The starting design was a helical minibinder of 87 residues, set against a DUF3263 domain-containing protein from Nocardioidaceae.

Target: MLSVRDHMTLRLASAHYRYPARREADVHELLAMSPTLFWRHVHTLLDSPAALAAYPREVNRLRRLREQRRGARRAT

Starting design: PSEEEKAENKEYLQRFTRVFSLLLMVKNALEDSGELTEEMEEELSEISDAKLRRIDSLEDEFRKSGDYETAEQFQKLKNKMERRFSR

In silico complex, binder last:
């Protein structure tokens, strides 16, 4: 079962932000997390069955973005 | 206040608006799914109370500096959130 912080984390990660700095500001305001800690927590949640069950579209999209970055790293 | 200060104050207002909207969305989703526990309700209340206290402090700062327009906008946001998160 997801905590309140887990719900906020997934919603912040999946929300559209025209400027990444605004997401970072909201993350700091709500979670008191640096961008590094925030995205580490997101990637941990992406492997959680509870996160997939609660946010299937969001988790699947974020998993695809993670795979694209992993592929780009290997290609360079 | 300068144009730079006006833009910064507007950004604070927009940030708190987004933050409260997100908190409401989480609360509503948990209520609708029947997953909102008493512990989660307490956690959400603690977060919203802390943000309301920050809004009170900011409102006071803007009034003391003479930026009554921004202070009034924060007061309206506070009143809206108190209605949504009280009890």
């Amino acid at each position: 079962m997801l905590s309140v912080r887990d719900h906020m984390t997934l919603r912040l990660a999946s929300a559209h932000y025209r400027y990444p700095a605004r997401r970072e500001a909201d993350v700091h305001e709500l979670l008191a997390m640096s961008p590094t800690l925030f995205w580490r927590h997101v990637h941990t949640l992406l492997d959680s069955p509870a996160a997939l069950a609660a946010y299937p579209r969001e988790v699947n999209r974020l998993r695809r973005l993670r795979e694209q970055r992993r592929g780009a790293r290997r290609a360079t | 206040p300068s144009e730079e200060e006006k833009a910064e104050n507007k950004e604070y207002l927009q940030r708190f608006t987004r933050v409260f909207s997100l908190l409401l969305m989480v609360k509503n989703a948990l209520e609708d799914s029947g997953e909102l526990t008493e512990e989660m309700e307490e956690e959400l209340s603690e977060i919203s109370d802390a943000k309301l206290r920050r809004i009170d402090s900011l409102e006071d700062e803007f009034r003391k500096s003479g930026d009554y327009e921004t202070a009034e906008q924060f007061q309206k946001l506070k009143n809206k959130m108190e209605r949504r998160f009280s009890r």

The binder met a largely helical surface with its first two helices. In helix 1, Val19, Leu22, Leu23, Val26 and Leu30 formed a nonpolar strip that covered the target's His7, Met8, Arg11, Leu12, Glu29 and Leu30. From helix 2, Met40, Glu43 and Leu44 gathered around the target's Val4, while Ile47 rested on its Met8. Salt bridges bordered this patch, joining binder Glu11 to target Arg22, binder Arg18 to target Asp26, and binder Lys51 and Arg54 to target Glu29.

Every structure here was computed rather than measured, and each change in binding reflects how a predictive model scored that variant's interface.

## Trial 1: A29Y

With A29Y, in helix 1, computed binding went up. The alanine had only grazed the target's Arg11, whereas the tyrosine lay against its His7. An aromatic ring offers a histidine a broad, flat surface, which may explain the gain. Other contacts also shifted: binder Glu43 formed hydrogen bonds to the backbone of target Val4 and Arg5, while binder Leu23 and Lys51 lost some packing. This variant became the working design.

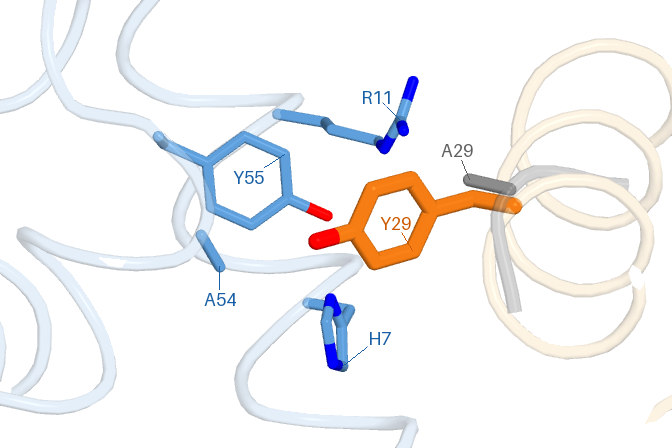
The A29Y site with target His7, Arg11, Ala54 and Tyr55, showing the old side chain in gray, the new in orange and target residues in blue. Throughout, dashed lines are the polar contacts of just the one model drawn; the text follows the consensus of the predictions, so the two can differ.

## Trial 2: K51N

The helix 2 substitution K51N was predicted to be neutral. Lysine had made both a salt bridge and a backbone hydrogen bond with the target's Glu29, and the shorter, uncharged asparagine merely brushed that residue and target Leu30. Binder Arg15, however, gained a salt bridge to the same glutamate, possibly making up the loss. The working design kept Lys51.

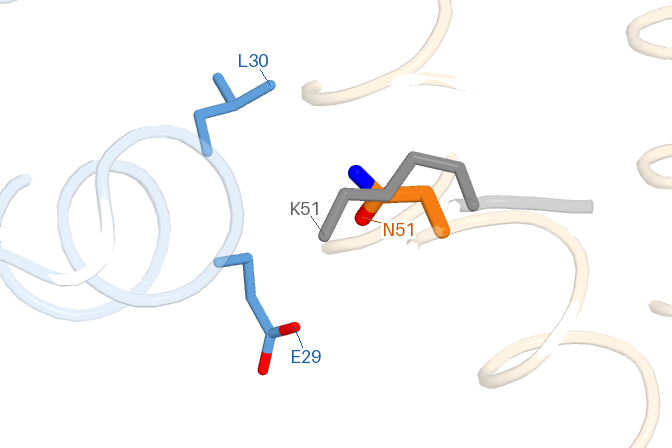
K51N beside the target's Glu29 and Leu30.

## Trial 3: T37W

T37W, in a binder loop, came out behind in the prediction. Like the threonine before it, the much larger tryptophan made only glancing contact with the target's Met1, so its ring found little to cover. A few packing contacts appeared elsewhere, and the contacts did not account for the decline. Thr37 was retained.

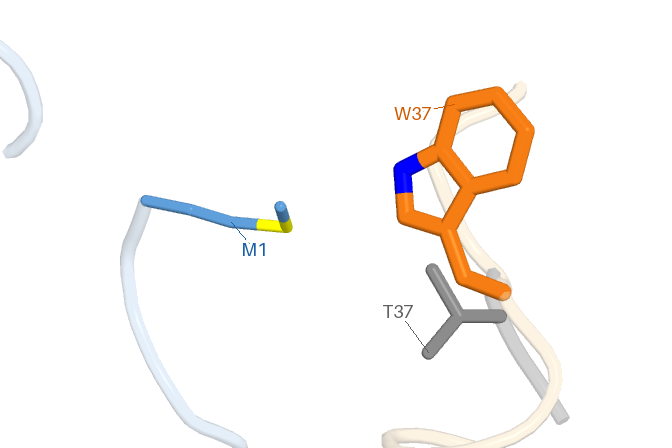
T37W with the target's Met1.

## Trial 4: I47L

Computed binding held about level with I47L in helix 2. Both isomers packed against the target's Met8, whose flexible side chain could presumably accommodate either branching pattern. Binder Leu23 regained target Leu30, and binder Glu43 lost its hydrogen bonds to the target backbone. The working design stayed as it was.

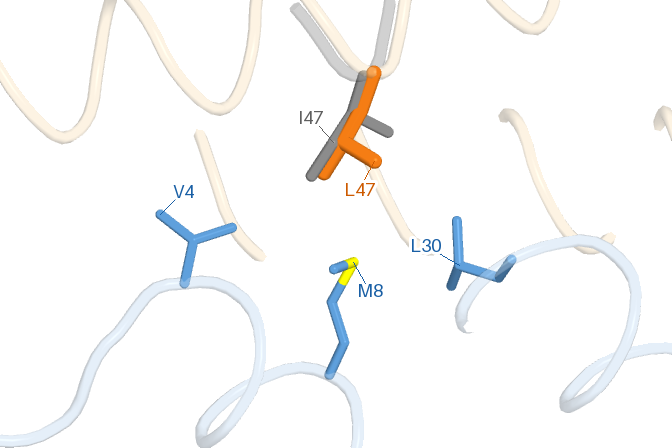
I47L among the target's Val4, Met8 and Leu30.

## Trial 5: E35N

The loop substitution E35N came out roughly even in the prediction. The glutamate had been at the very fringe of the target's Met1, and the asparagine had no consistent partner on the target. Removing a charge so far toward the periphery apparently mattered little, and the substitution was not carried forward.

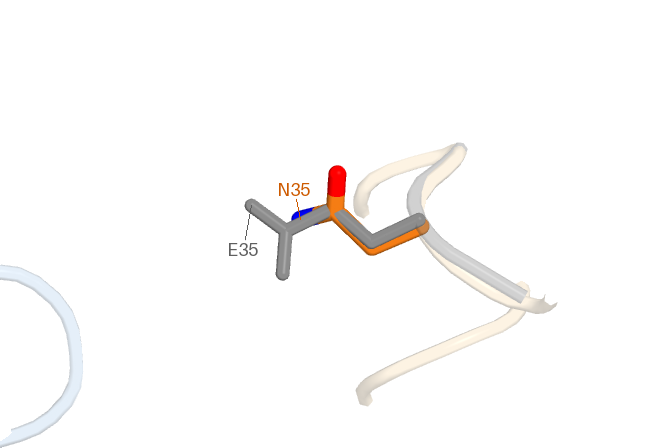
The E35N site, with no target residue near enough to be drawn.

## Trial 6: L44M

By the score, L44M was on a par with the working design. Methionine took over the leucine's contact from helix 2 to the target's Val4. The two side chains are nonpolar and similar in volume, and either seemed sufficient to cover the small valine. Leu44 remained.

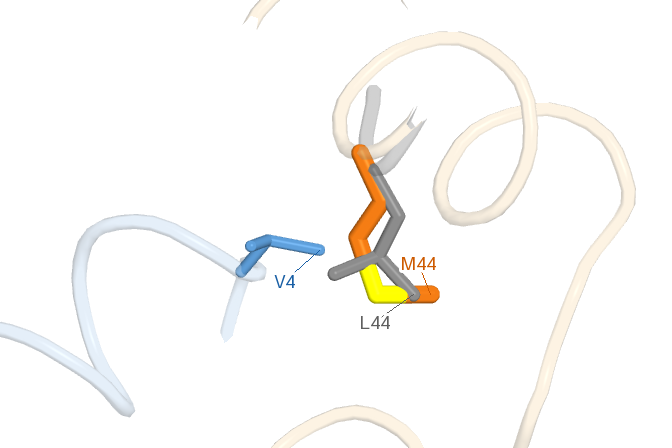
L44M next to the target's Val4.

## Trial 7: R18L

Computed binding went down sharply with R18L in helix 1. The arginine had formed a salt bridge with the target's Asp26, despite lying near the like charge of target Arg22. Leucine only skimmed Asp26 and the target's Tyr17. Although the potential repulsion was gone, a nonpolar side chain could offer the carboxylate neither a countercharge nor hydrogen bonds, and this probably contributed to the large loss. Arg18 was kept.

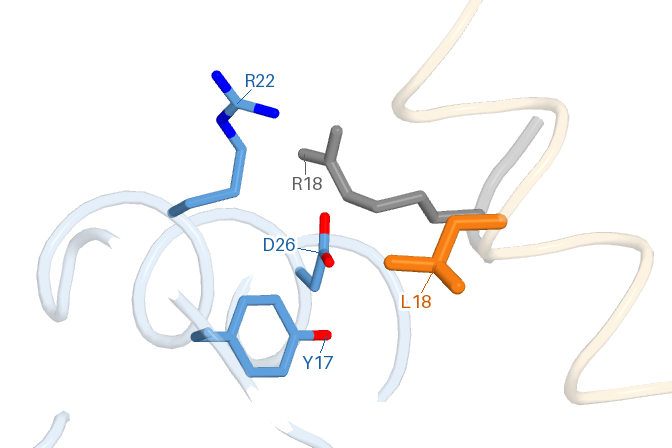
R18L with the target's Tyr17, Arg22 and Asp26.

## Trial 8: L30R

L30R, farther along helix 1, was predicted to be strongly deleterious. The binder's leucine had packed against target His7, but the arginine found no stable contact, and binder Ile47 also came away from target Met8. New packing by binder Leu23, Met25 and Val26 did not compensate. A long, charged side chain is costly to take out of water and was probably a poor match for this end of the nonpolar strip. The substitution was dropped.

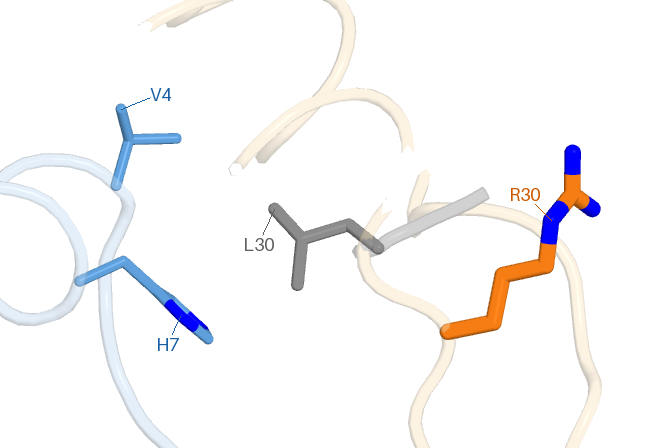
L30R near the target's Val4 and His7.

## Trial 9: L23Y

L23Y left computed binding essentially unchanged. In the working design, this helix 1 leucine had only just reached the target's Met8, and the tyrosine packed against it more fully. Aromatic rings often pair well with methionine, yet the added contact brought no evident advantage here. The binder kept Leu23.

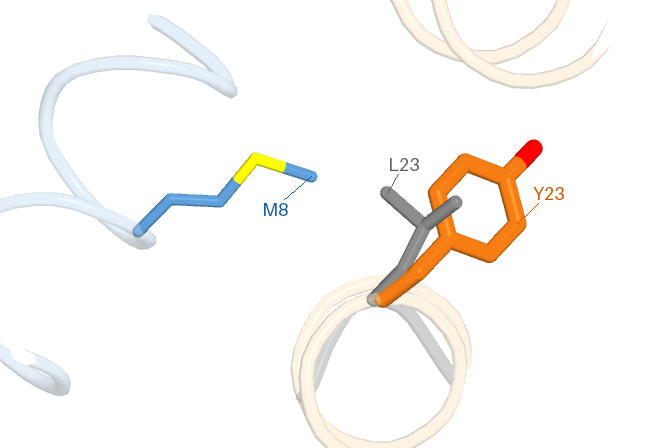
L23Y alongside the target's Met8.

## Trial 10: E82K

The charge reversal E82K was neutral in the prediction. This position lay in helix 3, and neither glutamate nor lysine made lasting contact with the target. The result was consistent with a site outside the interface, and the working design was unchanged.

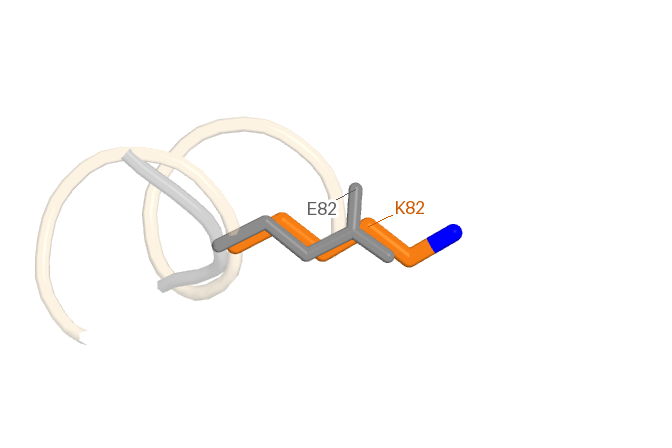
The E82K site, which has no target residue close enough to show.

## Trial 11: R18K

R18K was inferior by the score, though less so than R18L. Lysine preserved the salt bridge to the target's Asp26 and was no longer close to the charge of target Arg22. Elsewhere, binder Glu43 and Ile47 gained contacts with target Arg5, but Ile47 lost target Met8 and binder Val19 lost target Glu29.

Taken together, the two substitutions suggested that positive charge supplied only part of what position 18 needed. Arginine's longer reach and flat guanidinium group, which can donate several hydrogen bonds, may have supplied the rest. Arg18 again stayed.

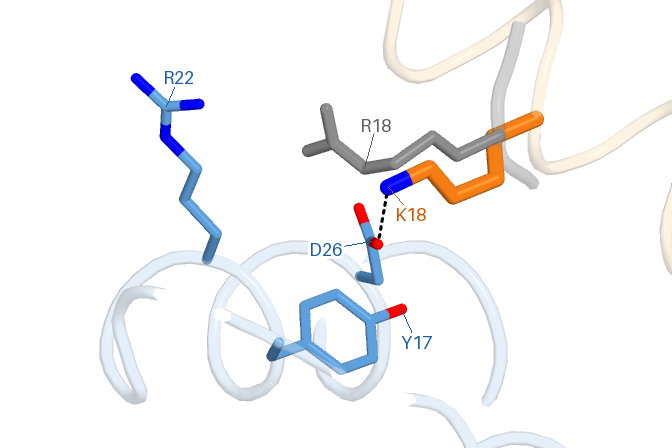
R18K with the target's Tyr17, Arg22 and Asp26.

## Trial 12: L23I

L23I came out neither ahead nor behind in the prediction. The leucine's faint contact with target Met8 gave way to isoleucine packing on target Leu30. Binder Val19 meanwhile lost that same leucine, and binder Glu43 lost its backbone hydrogen bonds. With tyrosine also tolerated, position 23 appeared to accept hydrophobic side chains of quite different shapes. Leucine was retained.

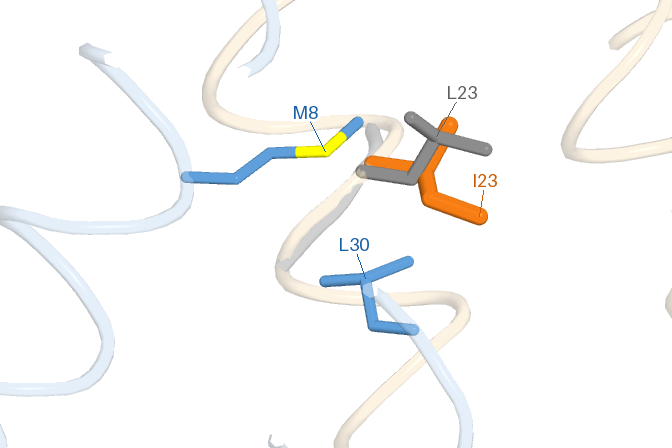
L23I with the target's Met8 and Leu30.

## Trial 13: L22V

L22V, in the middle of the helix 1 strip, was predicted to be beneficial. Leucine had contacted the target's Met8, Arg11, Leu12 and Leu30, and the smaller valine kept only Met8 and Leu30. Its neighbors gained packing, however: binder Arg18 on target Asp26, binder Leu23 on target Leu30, and binder Met25 on target Arg11. Binder Glu43 gave up its hydrogen bonds to the target backbone.

One plausible reading is that trimming a central side chain allowed the surrounding helix to settle more snugly. Val22 joined Tyr29 in the working design.

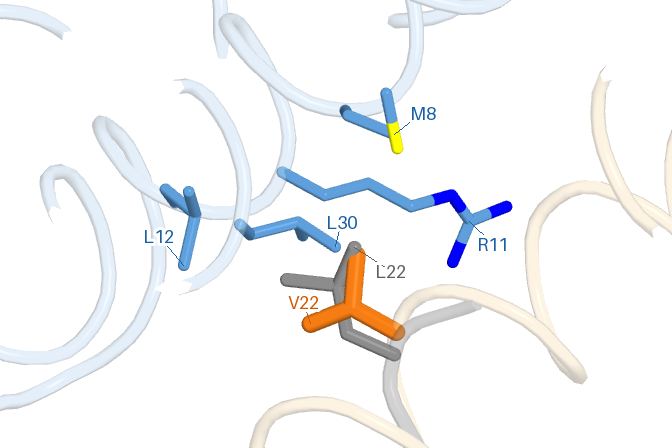
L22V amid the target's Met8, Arg11, Leu12 and Leu30.

## Trial 14: M40L

With M40L in helix 2, computed binding stayed about where it was. Methionine had covered the target's Met1 and Val4, while leucine covered its Ser3 and Val4. Binder Glu43 recovered its backbone hydrogen bonds and binder Ile47 reached target Val4, but binder Leu23 and Lys51 lost packing. Keeping a nonpolar group against Val4 may have been enough. Met40 was left in place.

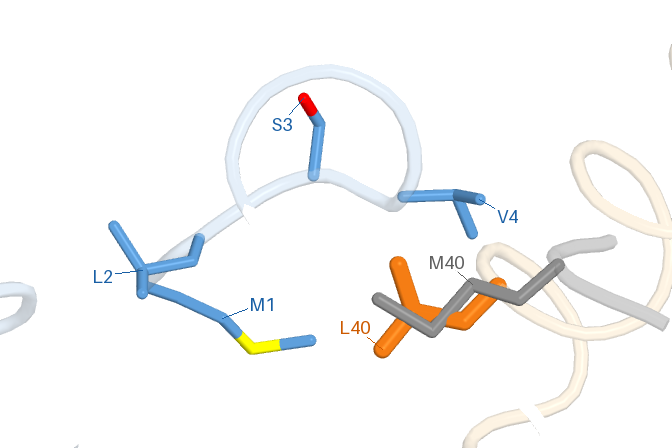
M40L beside the target's Met1, Leu2, Ser3 and Val4.

## Trial 15: K51L

K51L was comparable to the working design by the score. Leucine kept the lysine's packing against target Glu29 but could form neither its salt bridge nor its backbone hydrogen bond. As with K51N, binder Arg15 gained a salt bridge to that glutamate. Having other basic residues nearby probably made Lys51 dispensable, although replacing it offered no advantage and it was kept.

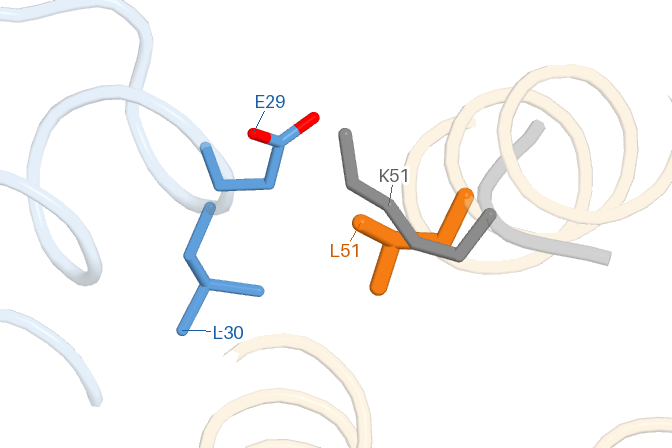
K51L beside the target's Glu29 and Leu30.

## Trial 16: E43Q

The helix 2 substitution E43Q was predicted to be neutral. Glutamate had packed against the target's Val4, which the similarly sized glutamine only brushed. Neither the negative charge nor that close contact seemed to count for much, and Glu43 was retained.

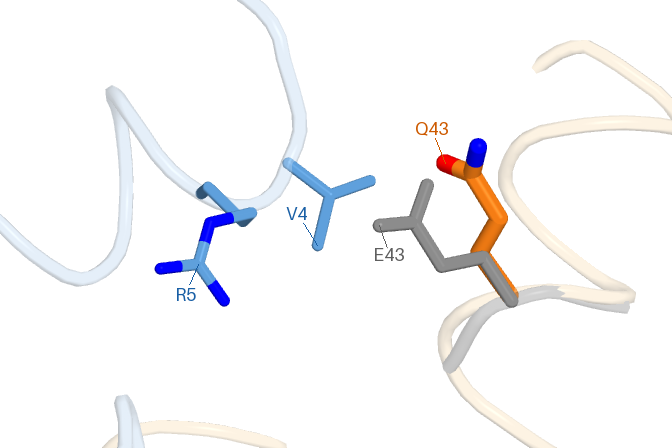
E43Q near the target's Val4 and Arg5.

## The resulting design

The best design overall carried A29Y and L22V. It came out ahead of the starting design in the prediction, and its interface was modelled with confidence.

Final design: PSEEEKAENKEYLQRFTRVFSVLLMVKNYLEDSGELTEEMEEELSEISDAKLRRIDSLEDEFRKSGDYETAEQFQKLKNKMERRFSR

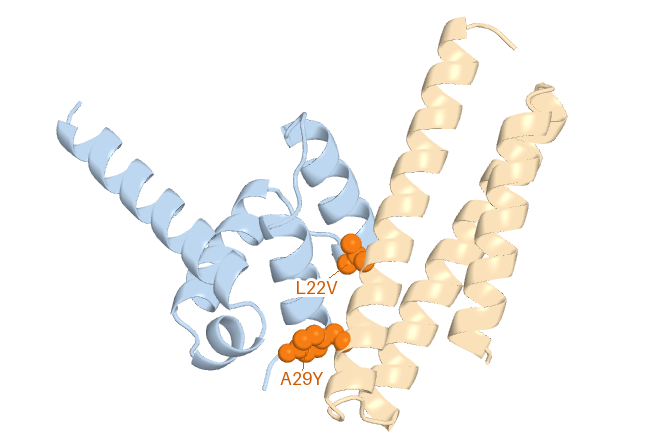
The whole final complex, with the target in pale blue, the binder in pale orange and the side chains changed by A29Y and L22V as orange spheres.

The predictions favored a binder anchored through helix 1. Position 18 called for arginine opposite the target's Asp26, and position 30 for a nonpolar residue such as leucine against its His7. Tyrosine was preferred to alanine at 29, where it finally contacted target His7 and Ala54. At 22, the compact valine was preferred to leucine over target Met8 and Leu30. Binder Val19 and Val26 continued this strip, though neither was varied.

The supporting positions were more permissive. Hydrophobic alternatives served about equally at binder positions 23, 40, 44 and 47, around the target's Val4, Met8 and Leu30. Binder Glu43 and Lys51 could each lose their charge, with basic neighbors still available to target Glu29 in the latter case. The predictions argued against tryptophan at loop position 37 and against lysine at 18, and most strongly against leaving target Asp26 facing a leucine or putting arginine in place of the binder's Leu30.